# Sequence changes in a nanobody against a tetratricopeptide repeat protein

The target is a tetratricopeptide repeat protein; the sequence shown may be one domain of it. The binder is a nanobody, and both chains are numbered sequentially as shown.

Target sequence: MRISVILSYILFTTVSPVMAQNAYVSLGRQALFDGEFRKAVAHLERACVIDTTNADTYWMLGYSYYHNRAYKKCVTAYTKAISLKPVDGSAYLWRARAKSHMAKDPQISQSDKEKSLLGSIIDYTKALDIDGNDMLIYQNRAIAYREYGEFKLLSSKQADKARGVNSLKASITDLERVLNSDASRGDIENLIAISKEKLASATGRR

Starting nanobody sequence: QVQLQESGGGLVQPGGSLRLSCAASGTILKYNPVGWYRQAPGKERELVASIFPNGPTLYAESVEGRFTISRDNVKNTLYLQMNSLKPEDTAMYYCRDGDTGSWGQGTQVTVSS

Modelled complex:
Amino acid sequence: MRISVILSYILFTTVSPVMAQNAYVSLGRQALFDGEFRKAVAHLERACVIDTTNADTYWMLGYSYYHNRAYKKCVTAYTKAISLKPVDGSAYLWRARAKSHMAKDPQISQSDKEKSLLGSIIDYTKALDIDGNDMLIYQNRAIAYREYGEFKLLSSKQADKARGVNSLKASITDLERVLNSDASRGDIENLIAISKEKLASATGRR
Amino acid sequence: QVQLQESGGGLVQPGGSLRLSCAASGTILKYNPVGWYRQAPGKERELVASIFPNGPTLYAESVEGRFTISRDNVKNTLYLQMNSLKPEDTAMYYCRDGDTGSWGQGTQVTVSS
Repeated sequence: MRISVILSYILFTTVSPVMAQNAYVSLGRQALFDGEFRKAVAHLERACVIDTTNADTYWMLGYSYYHNRAYKKCVTAYTKAISLKPVDGSAYLWRARAKSHMAKDPQISQSDKEKSLLGSIIDYTKALDIDGNDMLIYQNRAIAYREYGEFKLLSSKQADKARGVNSLKASITDLERVLNSDASRGDIENLIAISKEKLASATGRR
Repeated sequence: QVQLQESGGGLVQPGGSLRLSCAASGTILKYNPVGWYRQAPGKERELVASIFPNGPTLYAESVEGRFTISRDNVKNTLYLQMNSLKPEDTAMYYCRDGDTGSWGQGTQVTVSS
């Protein structure tokens, strides 16, 4: 408490008035690095109430929500961070991860599950557009493509089955890119085999 | 599981410089917040520098202007450039990511005449 007040006054002698909230940003950052994510959320929420225009503070808030398993709030925080700083591939990556977790909620509606799965794929795709070829992101997107494909294939509608098939093909394409970059990845070969088996089952081809 | 390996510590005279290195996996430095801590004997660990994937850095007041955190995503290495070293900078230095909370082995920095 005293340290935060002293730090605020010291920062005011060298920086703009917006730096007054830096005590909450500094406390939140410290809590984040200490793994105290509930404390980090409390401090960073306050920082964001005081200054709604700092993309970096929303980024830290989103990260703290993610590790506090508050995935819906994580998506909201990263959405704000992205609106303020659109060319931040890391923000898209973490939002994609949060959306994947939301899709696994056993109480999620089918409509919200579809939105979360598609949103995850879209966000991974945007991270690739910003950061370039990254084999971890291709691998993560391939898993999201397979999960979306599996979801759509449960439908009795032919249009949904077609979307599921196309998503499985996209999964395989991404995984083949990863394997081409490192042919020793037996784990990637296994993932390819899983997606190919599901694709063959869905299309009647062997 | 990510492993962090610190190196570059040593004995240096006051006013001298050292560069610490932290070898990490390729994905940790690109997408995770990372930082340097130090711990002097009998004292609590102190976060001295941090860097976030989107670029922001922060320094403890005691090292501001003297220490610089940076990363090289090609070499998968986090750096701490320490200039104008003082005896009070003597400590075990650790790198850590914000995702796992794992501590490395540390690297000793000793500043004495």

No binding was measured: the structures and the effects on binding are all computed.

1. The first design makes three changes to the starting nanobody, which is the current lead: Pro53→Val and Leu58→Val in CDR2, and Arg96→Gln in CDR3. It ranks far lower, and the current lead stays. In the lead, Pro53 packs on target Trp59 and Ser90, Leu58 packs on Arg29, and the Arg96 side chain hydrogen-bonds to the backbone of Phe33. The model finds no reliable placement for the new version, so its contacts cannot be compared. Glutamine is shorter than arginine and uncharged, which may weaken the hold on Phe33.

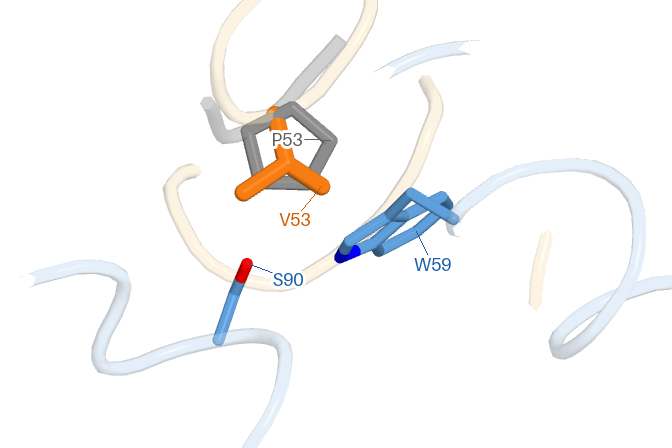
Close-up of Pro53→Val near target Trp59 and Ser90, with the old side chain gray, the new one orange and the target's residues blue. In every panel, a dashed line is a polar contact in that particular model; some don't hold up in repeat predictions, and the text doesn't count them.

2. The next design combines Lys30→Asp in CDR1 with Phe52→Asn and Asn54→Tyr in CDR2. Predicted binding is greatly reduced, and the lead is unchanged. Lys30 forms a salt bridge with target Asp134. Phe52 packs on Arg29, Phe33, Trp59 and Met60, while Asn54 hydrogen-bonds to Asp56, packs on Trp59 and Asp88, and makes a backbone hydrogen bond to Lys85. No dependable pose emerges with the new residues. Aspartate at position 30 would probably repel Asp134, as both are negatively charged.

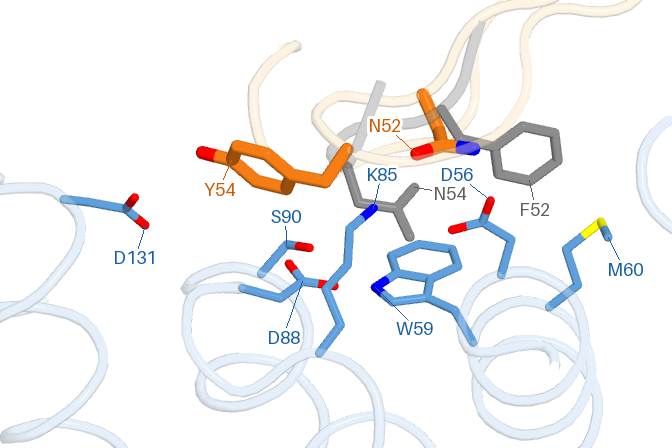
Close-up of Asn54→Tyr and Phe52→Asn, laid onto the earlier design's pose, near target Asp56, Trp59, Lys85 and Asp88.

3. This design carries Tyr31→Met in CDR1, Pro56→Tyr in CDR2 and Arg96→Tyr in CDR3. It strongly underperforms the current lead in silico and is not carried forward. Met31 still packs on target Ser90, Leu93 and Ile137 and keeps the backbone hydrogen bond to Trp94, but the hydrogen bond to Asp134 is gone, probably because methionine has no hydroxyl. Tyr56 gains a hydrogen bond to Arg29, whereas Tyr96 has no lasting contact. The whole pose moves, and Phe52 no longer packs on Arg29 or Phe33.

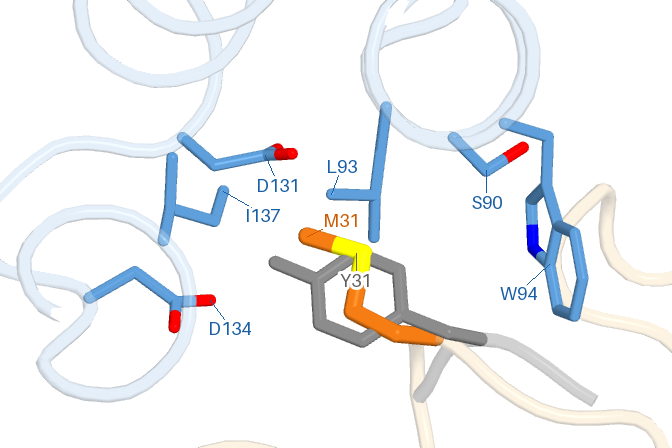
Close-up of Tyr31→Met near target Ser90, Leu93, Trp94, Asp131, Asp134 and Ile137.

4. Here the changes are Gly35→Ser at the end of CDR1, and Asn54→Asp and Leu58→Pro in CDR2. The combination is predicted to be highly deleterious, so the current lead remains. Gly35 has only marginal contact with target Phe33, and Leu58 packs on Arg29. Asn54 is more engaged, through Asp56, Trp59, Lys85 and Asp88. The model cannot place the altered binder with confidence. A plausible reason is charge: aspartate at position 54 would sit near two target aspartates, Asp56 and Asp88.

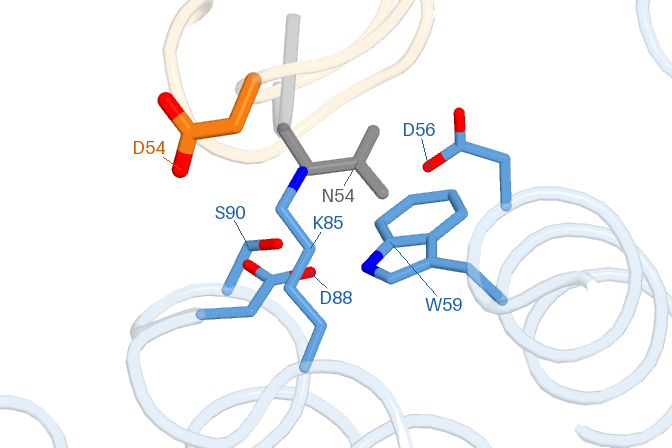
Close-up of Asn54→Asp near target Asp56, Trp59, Lys85, Asp88 and Ser90.

5. Gly35→Asn in CDR1 is combined with Ser50→Glu and Leu58→His in CDR2. Compared with the current lead, this design ranks far lower and is set aside. Some contacts look favorable: Asn35 packs on target Phe33, and Glu50 keeps its packing there while adding a salt bridge with Arg29. Against that, His58 has little contact with Arg29, and framework residue Tyr37 loses its packing on Phe33. These differences do not account for so large a predicted drop.

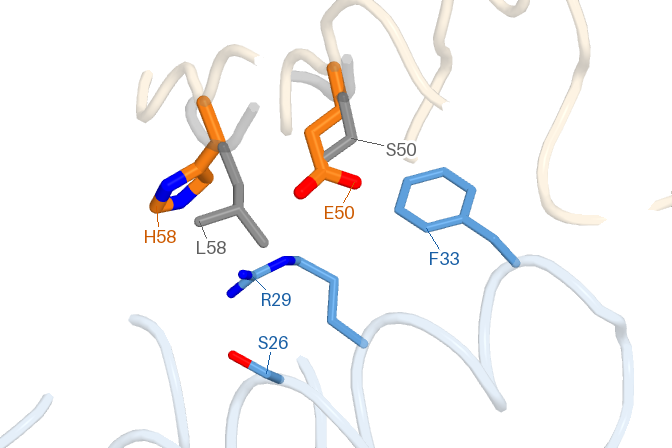
Close-up of Ser50→Glu and Leu58→His near target Ser26, Arg29 and Phe33.

6. This design brings together Tyr31→Phe in CDR1 with Ser50→Gly and Asn54→Gln in CDR2. It ranks lower than the current lead, which stays in place. In a shifted pose, Phe31 has no lasting target contact; it also lacks the hydroxyl that probably helps tyrosine bond to Asp134. Gln54 leaves Asp56 and Lys85 for new partners, including hydrogen bonds to Arg97 and Asp134. Gly50 only grazes Phe33, and the salt bridge between Lys30 and Asp134 is lost.

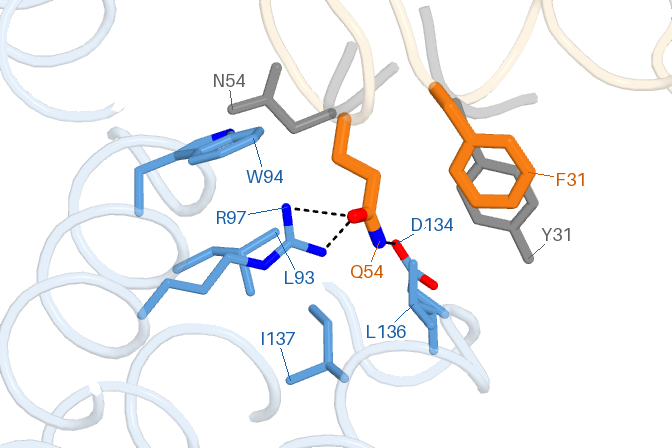
Close-up of Asn54→Gln and Tyr31→Phe, with the old binder laid onto the new pose, near target Leu93, Trp94, Arg97, Asp134, Leu136 and Ile137.

7. Two prolines are replaced: Pro33→Ala in CDR1 and Pro56→Leu in CDR2. Predicted binding is improved, and this design becomes the current lead. Ala33 gives up packing on target Leu32 and Trp59 but keeps Phe33 and Tyr63, and its backbone now hydrogen-bonds to Tyr63. Leu56 still packs on Asp56 and adds Met60, perhaps because its longer hydrophobic side chain reaches further. Tyr31 loses several contacts, so the gain is not uniform, and the two changes cannot be credited separately.

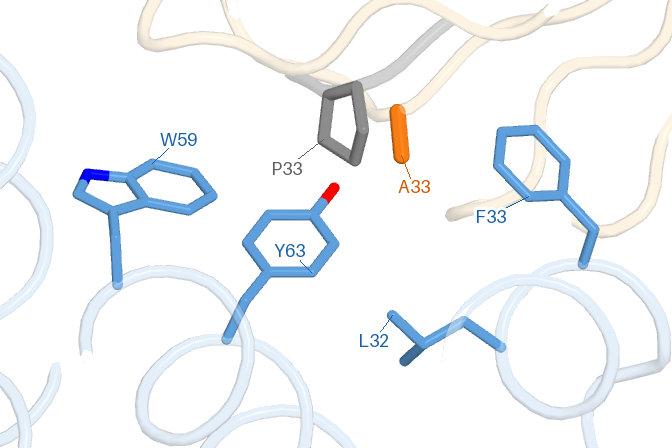
Close-up of Pro33→Ala near target Leu32, Phe33, Trp59 and Tyr63.

8. All three changes in this design fall in or beside CDR2: Phe52→Val, Asn54→Pro and Tyr59→Phe. It underperforms the current lead in silico and is not adopted. Phe52 packs on six target residues in the lead. Val52 retains only Trp59 and Met60, losing Arg29, Leu32, Phe33 and Tyr63, as might be expected from a smaller side chain without a ring. Pro54 gains a backbone hydrogen bond to Lys85 but loses the side-chain bond to Asp56. Residue 59 has little contact before and none that lasts after.

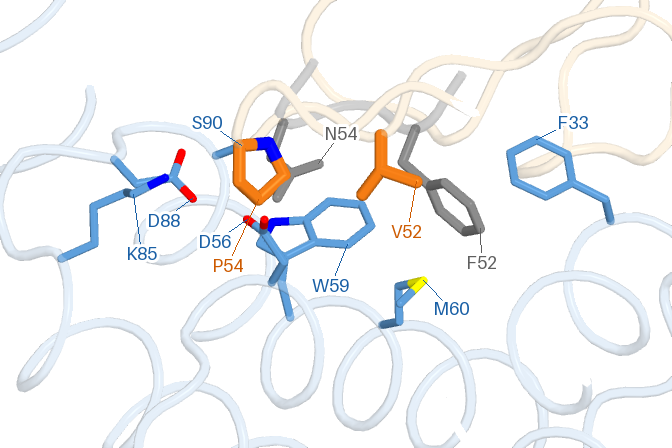
Close-up of Phe52→Val and Asn54→Pro near target Phe33, Asp56, Trp59, Met60 and Lys85.

9. The next set is Leu58→Phe and Tyr59→Trp at the CDR2 end, with Arg96→Leu in CDR3. The set is predicted to be deleterious, and the lead is retained. Phe58 still packs on target Arg29 but loses Met60 and a backbone hydrogen bond to Arg29. Trp59 makes no stable contact. Leu96 packs on Phe33, yet the hydrogen bond to that residue's backbone disappears, most simply because leucine's side chain has no polar group.

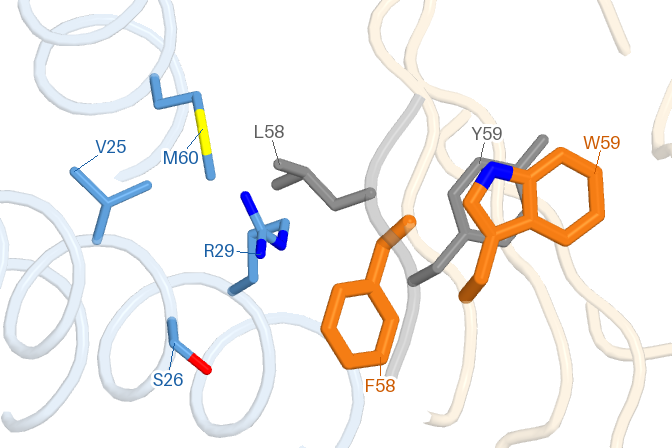
Close-up of Leu58→Phe and Tyr59→Trp near target Val25, Ser26, Arg29 and Met60.

10. This design has Ala33→Met in CDR1, with Phe52→Leu and Pro53→Asp in CDR2. It ranks far below the current lead, which does not change. In the lead, Ala33 packs on target Phe33 and Tyr63, Phe52 spans Arg29, Leu32, Phe33, Trp59, Met60 and Tyr63, and Pro53 packs on Trp59 and Tyr63. The altered binder has no trustworthy predicted pose. One likely problem is the charge of Asp53, which suits an aromatic surface poorly.

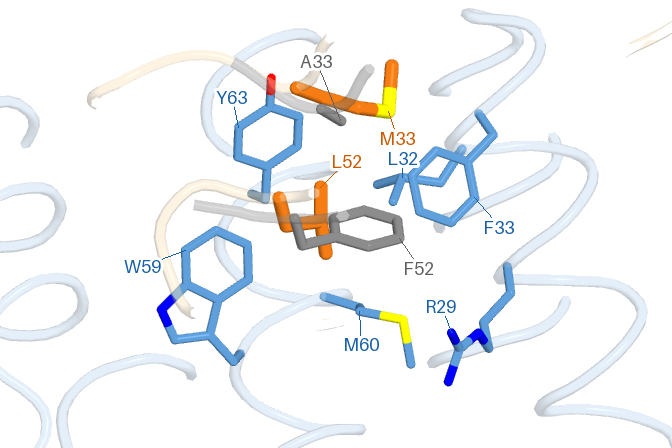
Close-up of Phe52→Leu and Ala33→Met near target Arg29, Leu32, Phe33, Trp59, Met60 and Tyr63.

11. Ala33→Pro restores the original CDR1 residue, while Gly98→Ala and Asp99→Asn alter CDR3. This design outperforms the lead in silico and replaces it. Pro33 again packs on target Leu32, Phe33, Trp59 and Tyr63. Ala98 now packs on Phe33, probably because its methyl group offers a hydrophobic surface that glycine lacks. Asn99 packs on His67, as Asp99 does, and adds a hydrogen bond to it, with a backbone hydrogen bond to Tyr63. The three effects are not separated.

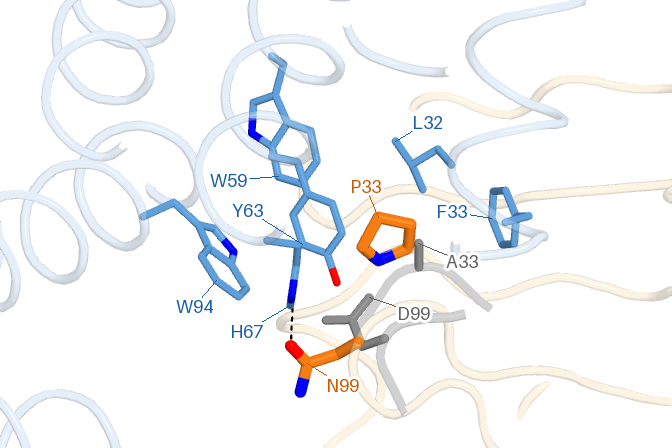
Close-up of Ala33→Pro and Asp99→Asn near target Leu32, Phe33, Trp59, Tyr63, His67 and Trp94.

12. Three residues become aliphatic: Tyr31→Leu in CDR1, and Arg96→Ile and Asn99→Leu in CDR3. Predicted binding is greatly reduced, and the current lead stands. Leu31 keeps the backbone hydrogen bond to target Trp94 and packing on Leu136, but loses Leu93 and both contacts with Asp134. Ile96 packs on Phe33 without bonding to its backbone, and Leu99 keeps only packing on His67. A shared explanation is that these hydrocarbon side chains cannot form the lost side-chain hydrogen bonds.

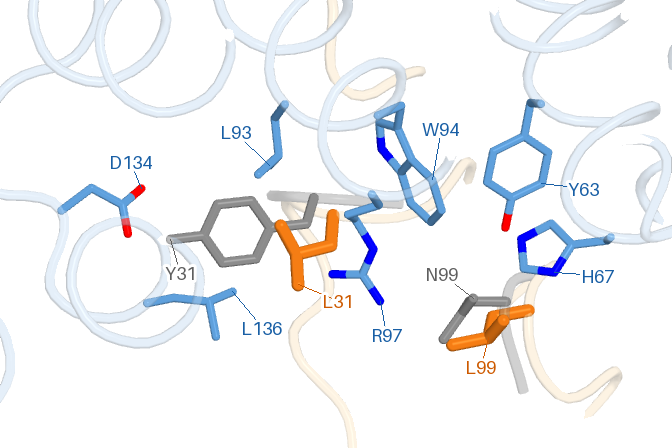
Close-up of Tyr31→Leu and Asn99→Leu near target Tyr63, His67, Leu93, Trp94, Asp134 and Leu136.

13. Pro33→Leu in CDR1 is paired with Tyr59→Lys beside CDR2. The pair ranks far lower than the current lead and goes no further. Leu33 loses target Trp59 but keeps Leu32, Phe33 and Tyr63, adding a backbone hydrogen bond to Tyr63. Tyr31 loses its backbone bond to Trp94 and its packing on Asp134. Lys59, like Tyr59, scarcely meets Arg29; two positive charges there may be unfavorable, but the contacts do not settle which change matters more.

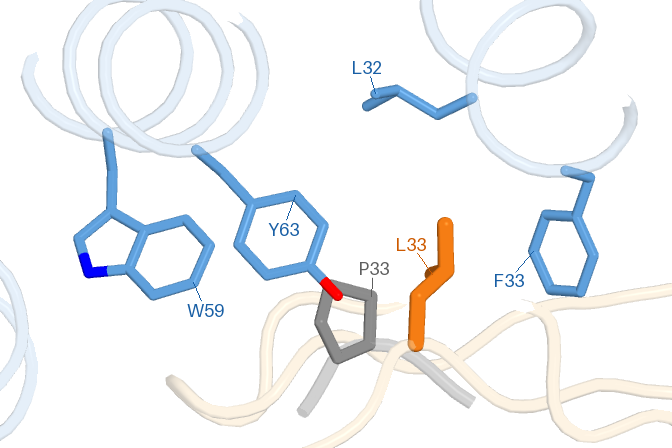
Close-up of Pro33→Leu near target Leu32, Phe33, Trp59 and Tyr63.

14. Pro33→Leu appears again, this time with Asn99→Val in CDR3. This design ranks lower than the current lead, which is kept. Leu33 shows the same exchange, losing target Trp59 and gaining a backbone hydrogen bond to Tyr63, and Tyr31 again loses its backbone bond to Trp94. Val99 still packs on His67 but has no hydrogen bond to it, as expected for a nonpolar side chain. The backbone bond from position 99 to Tyr63 is also missing.

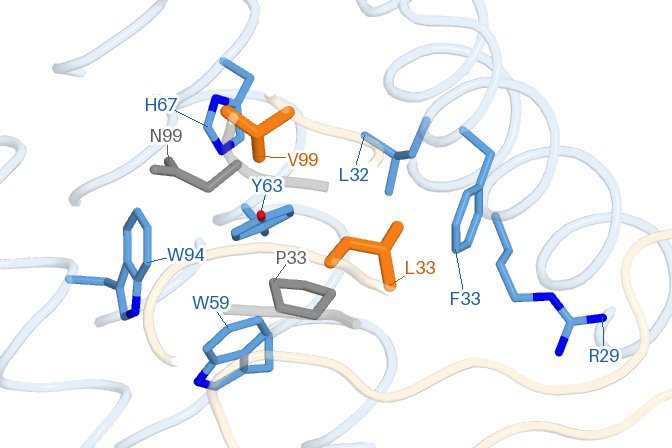
Close-up of Pro33→Leu and Asn99→Val near target Leu32, Phe33, Trp59, Tyr63 and His67.

15. Asn32→Trp and Pro33→Phe put two large aromatic residues side by side in CDR1, and Arg96→Gln alters CDR3. The result is predicted to be strongly deleterious, leaving the lead as it was. Asn32 lies at the margin of target Tyr63 and Trp94, Pro33 packs on Leu32, Phe33, Trp59 and Tyr63, and Arg96 engages Phe33. The model reaches no firm pose for the new combination. The added bulk in CDR1 may be hard to accommodate, though Gln96 could also contribute.

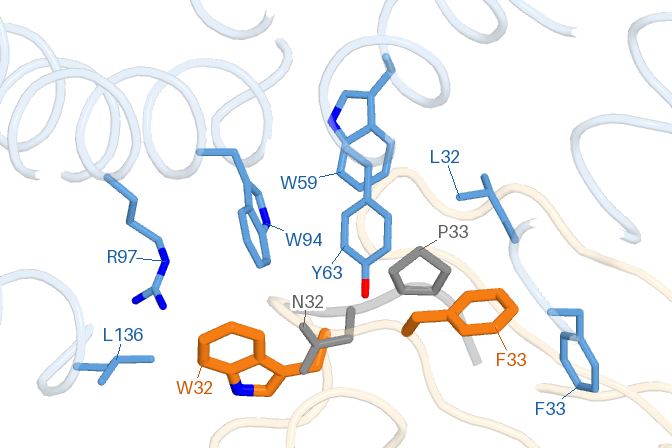
Close-up of Pro33→Phe and Asn32→Trp near target Leu32, Phe33, Trp59, Tyr63 and Trp94.

16. This design contains Pro33→Ile in CDR1, Leu56→Val in CDR2 and Asn99→Thr in CDR3. It underperforms the current lead by a wide margin in silico and is dropped. Ile33 loses packing on target Trp59. Val56 hardly meets Asp56, plausibly because it is shorter than leucine. Thr99 hydrogen-bonds to Tyr63 and packs on Phe37 and His67, but no longer bonds to His67. Tyr31 also gives up Asp134, turning to Tyr63, Trp94 and Arg97.

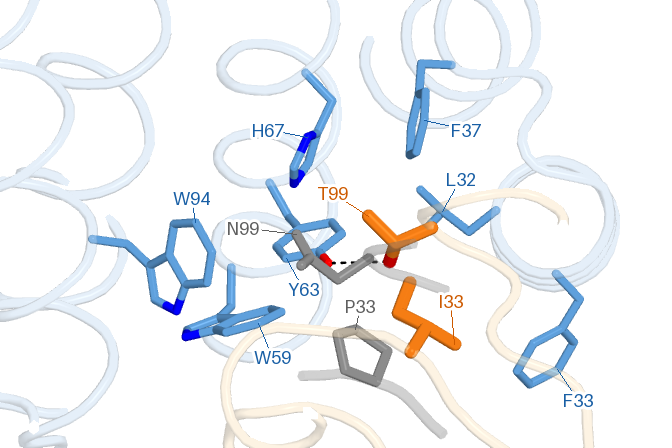
Close-up of Pro33→Ile and Asn99→Thr near target Leu32, Phe33, Phe37, Trp59, Tyr63 and His67.

17. Asn32→Tyr in CDR1 joins Ser50→Gln and Pro53→Ser in CDR2. This design ranks far lower, and the current lead is retained. Tyr32 gains packing on target Leu93 and Leu136, and Ser53 packs on Trp59 as Pro53 does. Gln50, however, loses both the hydrogen bond to Arg29 and packing on Phe33. The pose shifts, with Lys30 trading Asp134 for Asp131 and Tyr31 losing its hydrogen bond to Asp134. The larger residues at positions 32 and 50 may favor this displacement.

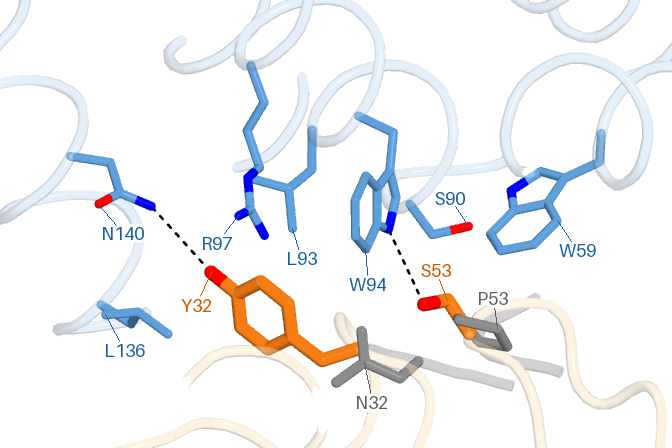
Close-up of Asn32→Tyr and Pro53→Ser near target Trp59, Leu93, Trp94 and Leu136.

18. Here Asn32→Ser in CDR1 is combined with Asn54→Thr and Leu58→Ala in CDR2. The combination is predicted to be beneficial and becomes the current lead. Thr54 keeps the hydrogen bond to target Asp56, gives up Asp88, and gains packing on Trp59 and a backbone hydrogen bond to Lys85. Threonine's pairing of a hydroxyl with a methyl group plausibly suits these mixed surroundings. Ala58 still packs on Arg29, and Ser32 stays peripheral. Tyr31 adds Ser90 and Ile137, but no single change can be credited.

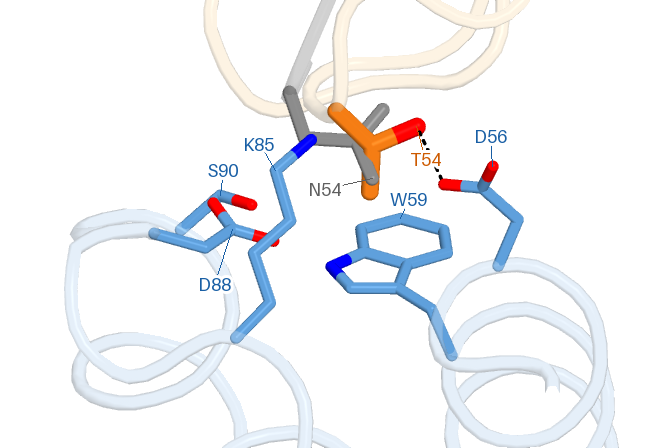
Close-up of Asn54→Thr near target Asp56, Trp59, Lys85, Asp88 and Ser90.

The last design is the overall best. It ranks far higher than the starting nanobody, and its interface is predicted with confidence. It differs from the start by Asn32→Ser, Asn54→Thr, Pro56→Leu, Leu58→Ala, Gly98→Ala and Asp99→Asn.

Final nanobody sequence: QVQLQESGGGLVQPGGSLRLSCAASGTILKYSPVGWYRQAPGKERELVASIFPTGLTAYAESVEGRFTISRDNVKNTLYLQMNSLKPEDTAMYYCRDANTGSWGQGTQVTVSS

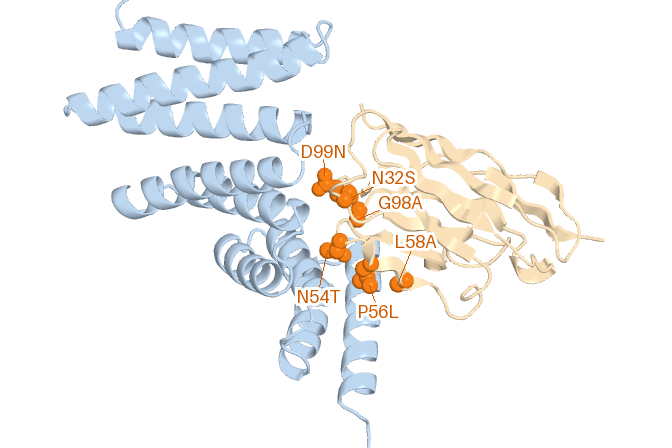
The whole final complex, with the target pale blue, the binder pale orange and the side chains that differ from the start shown as orange spheres.

## What this target wants from a binder

The predictions favor a compact, mostly hydrophobic center on target Phe33, Trp59 and Tyr63, framed by specific polar contacts. Binder Phe52 and Pro33 carry much of that center. Every tested replacement of Phe52 ranks lower, always alongside other changes. At position 33, alanine appears in one improved design, but the return to proline accompanies another gain; leucine, isoleucine, methionine and phenylalanine appear only in lower-ranked designs.

At the edge, Lys30 suits the acidic Asp134, and Tyr31 combines an aromatic ring with a hydroxyl. Methionine, phenylalanine and leucine at position 31 all lose the bond to Asp134. Arg96 is best kept for its bond to the Phe33 backbone, since none of its replacements appears in an improved design.

Position 54 favors a small side chain that can hydrogen-bond to Asp56 while packing on Trp59; a negative charge there is a poor prospect. Leucine at position 56, alanine at 58 and 98, and asparagine at 99 all arrive in improved designs, though their separate effects are unknown. Small residues also look safer at positions 32 and 50, where bulkier ones accompany large predicted losses. The main things to avoid are acidic residues facing the target's aspartates, bulk beside Pro33, and purely hydrocarbon side chains where a hydrogen bond is needed.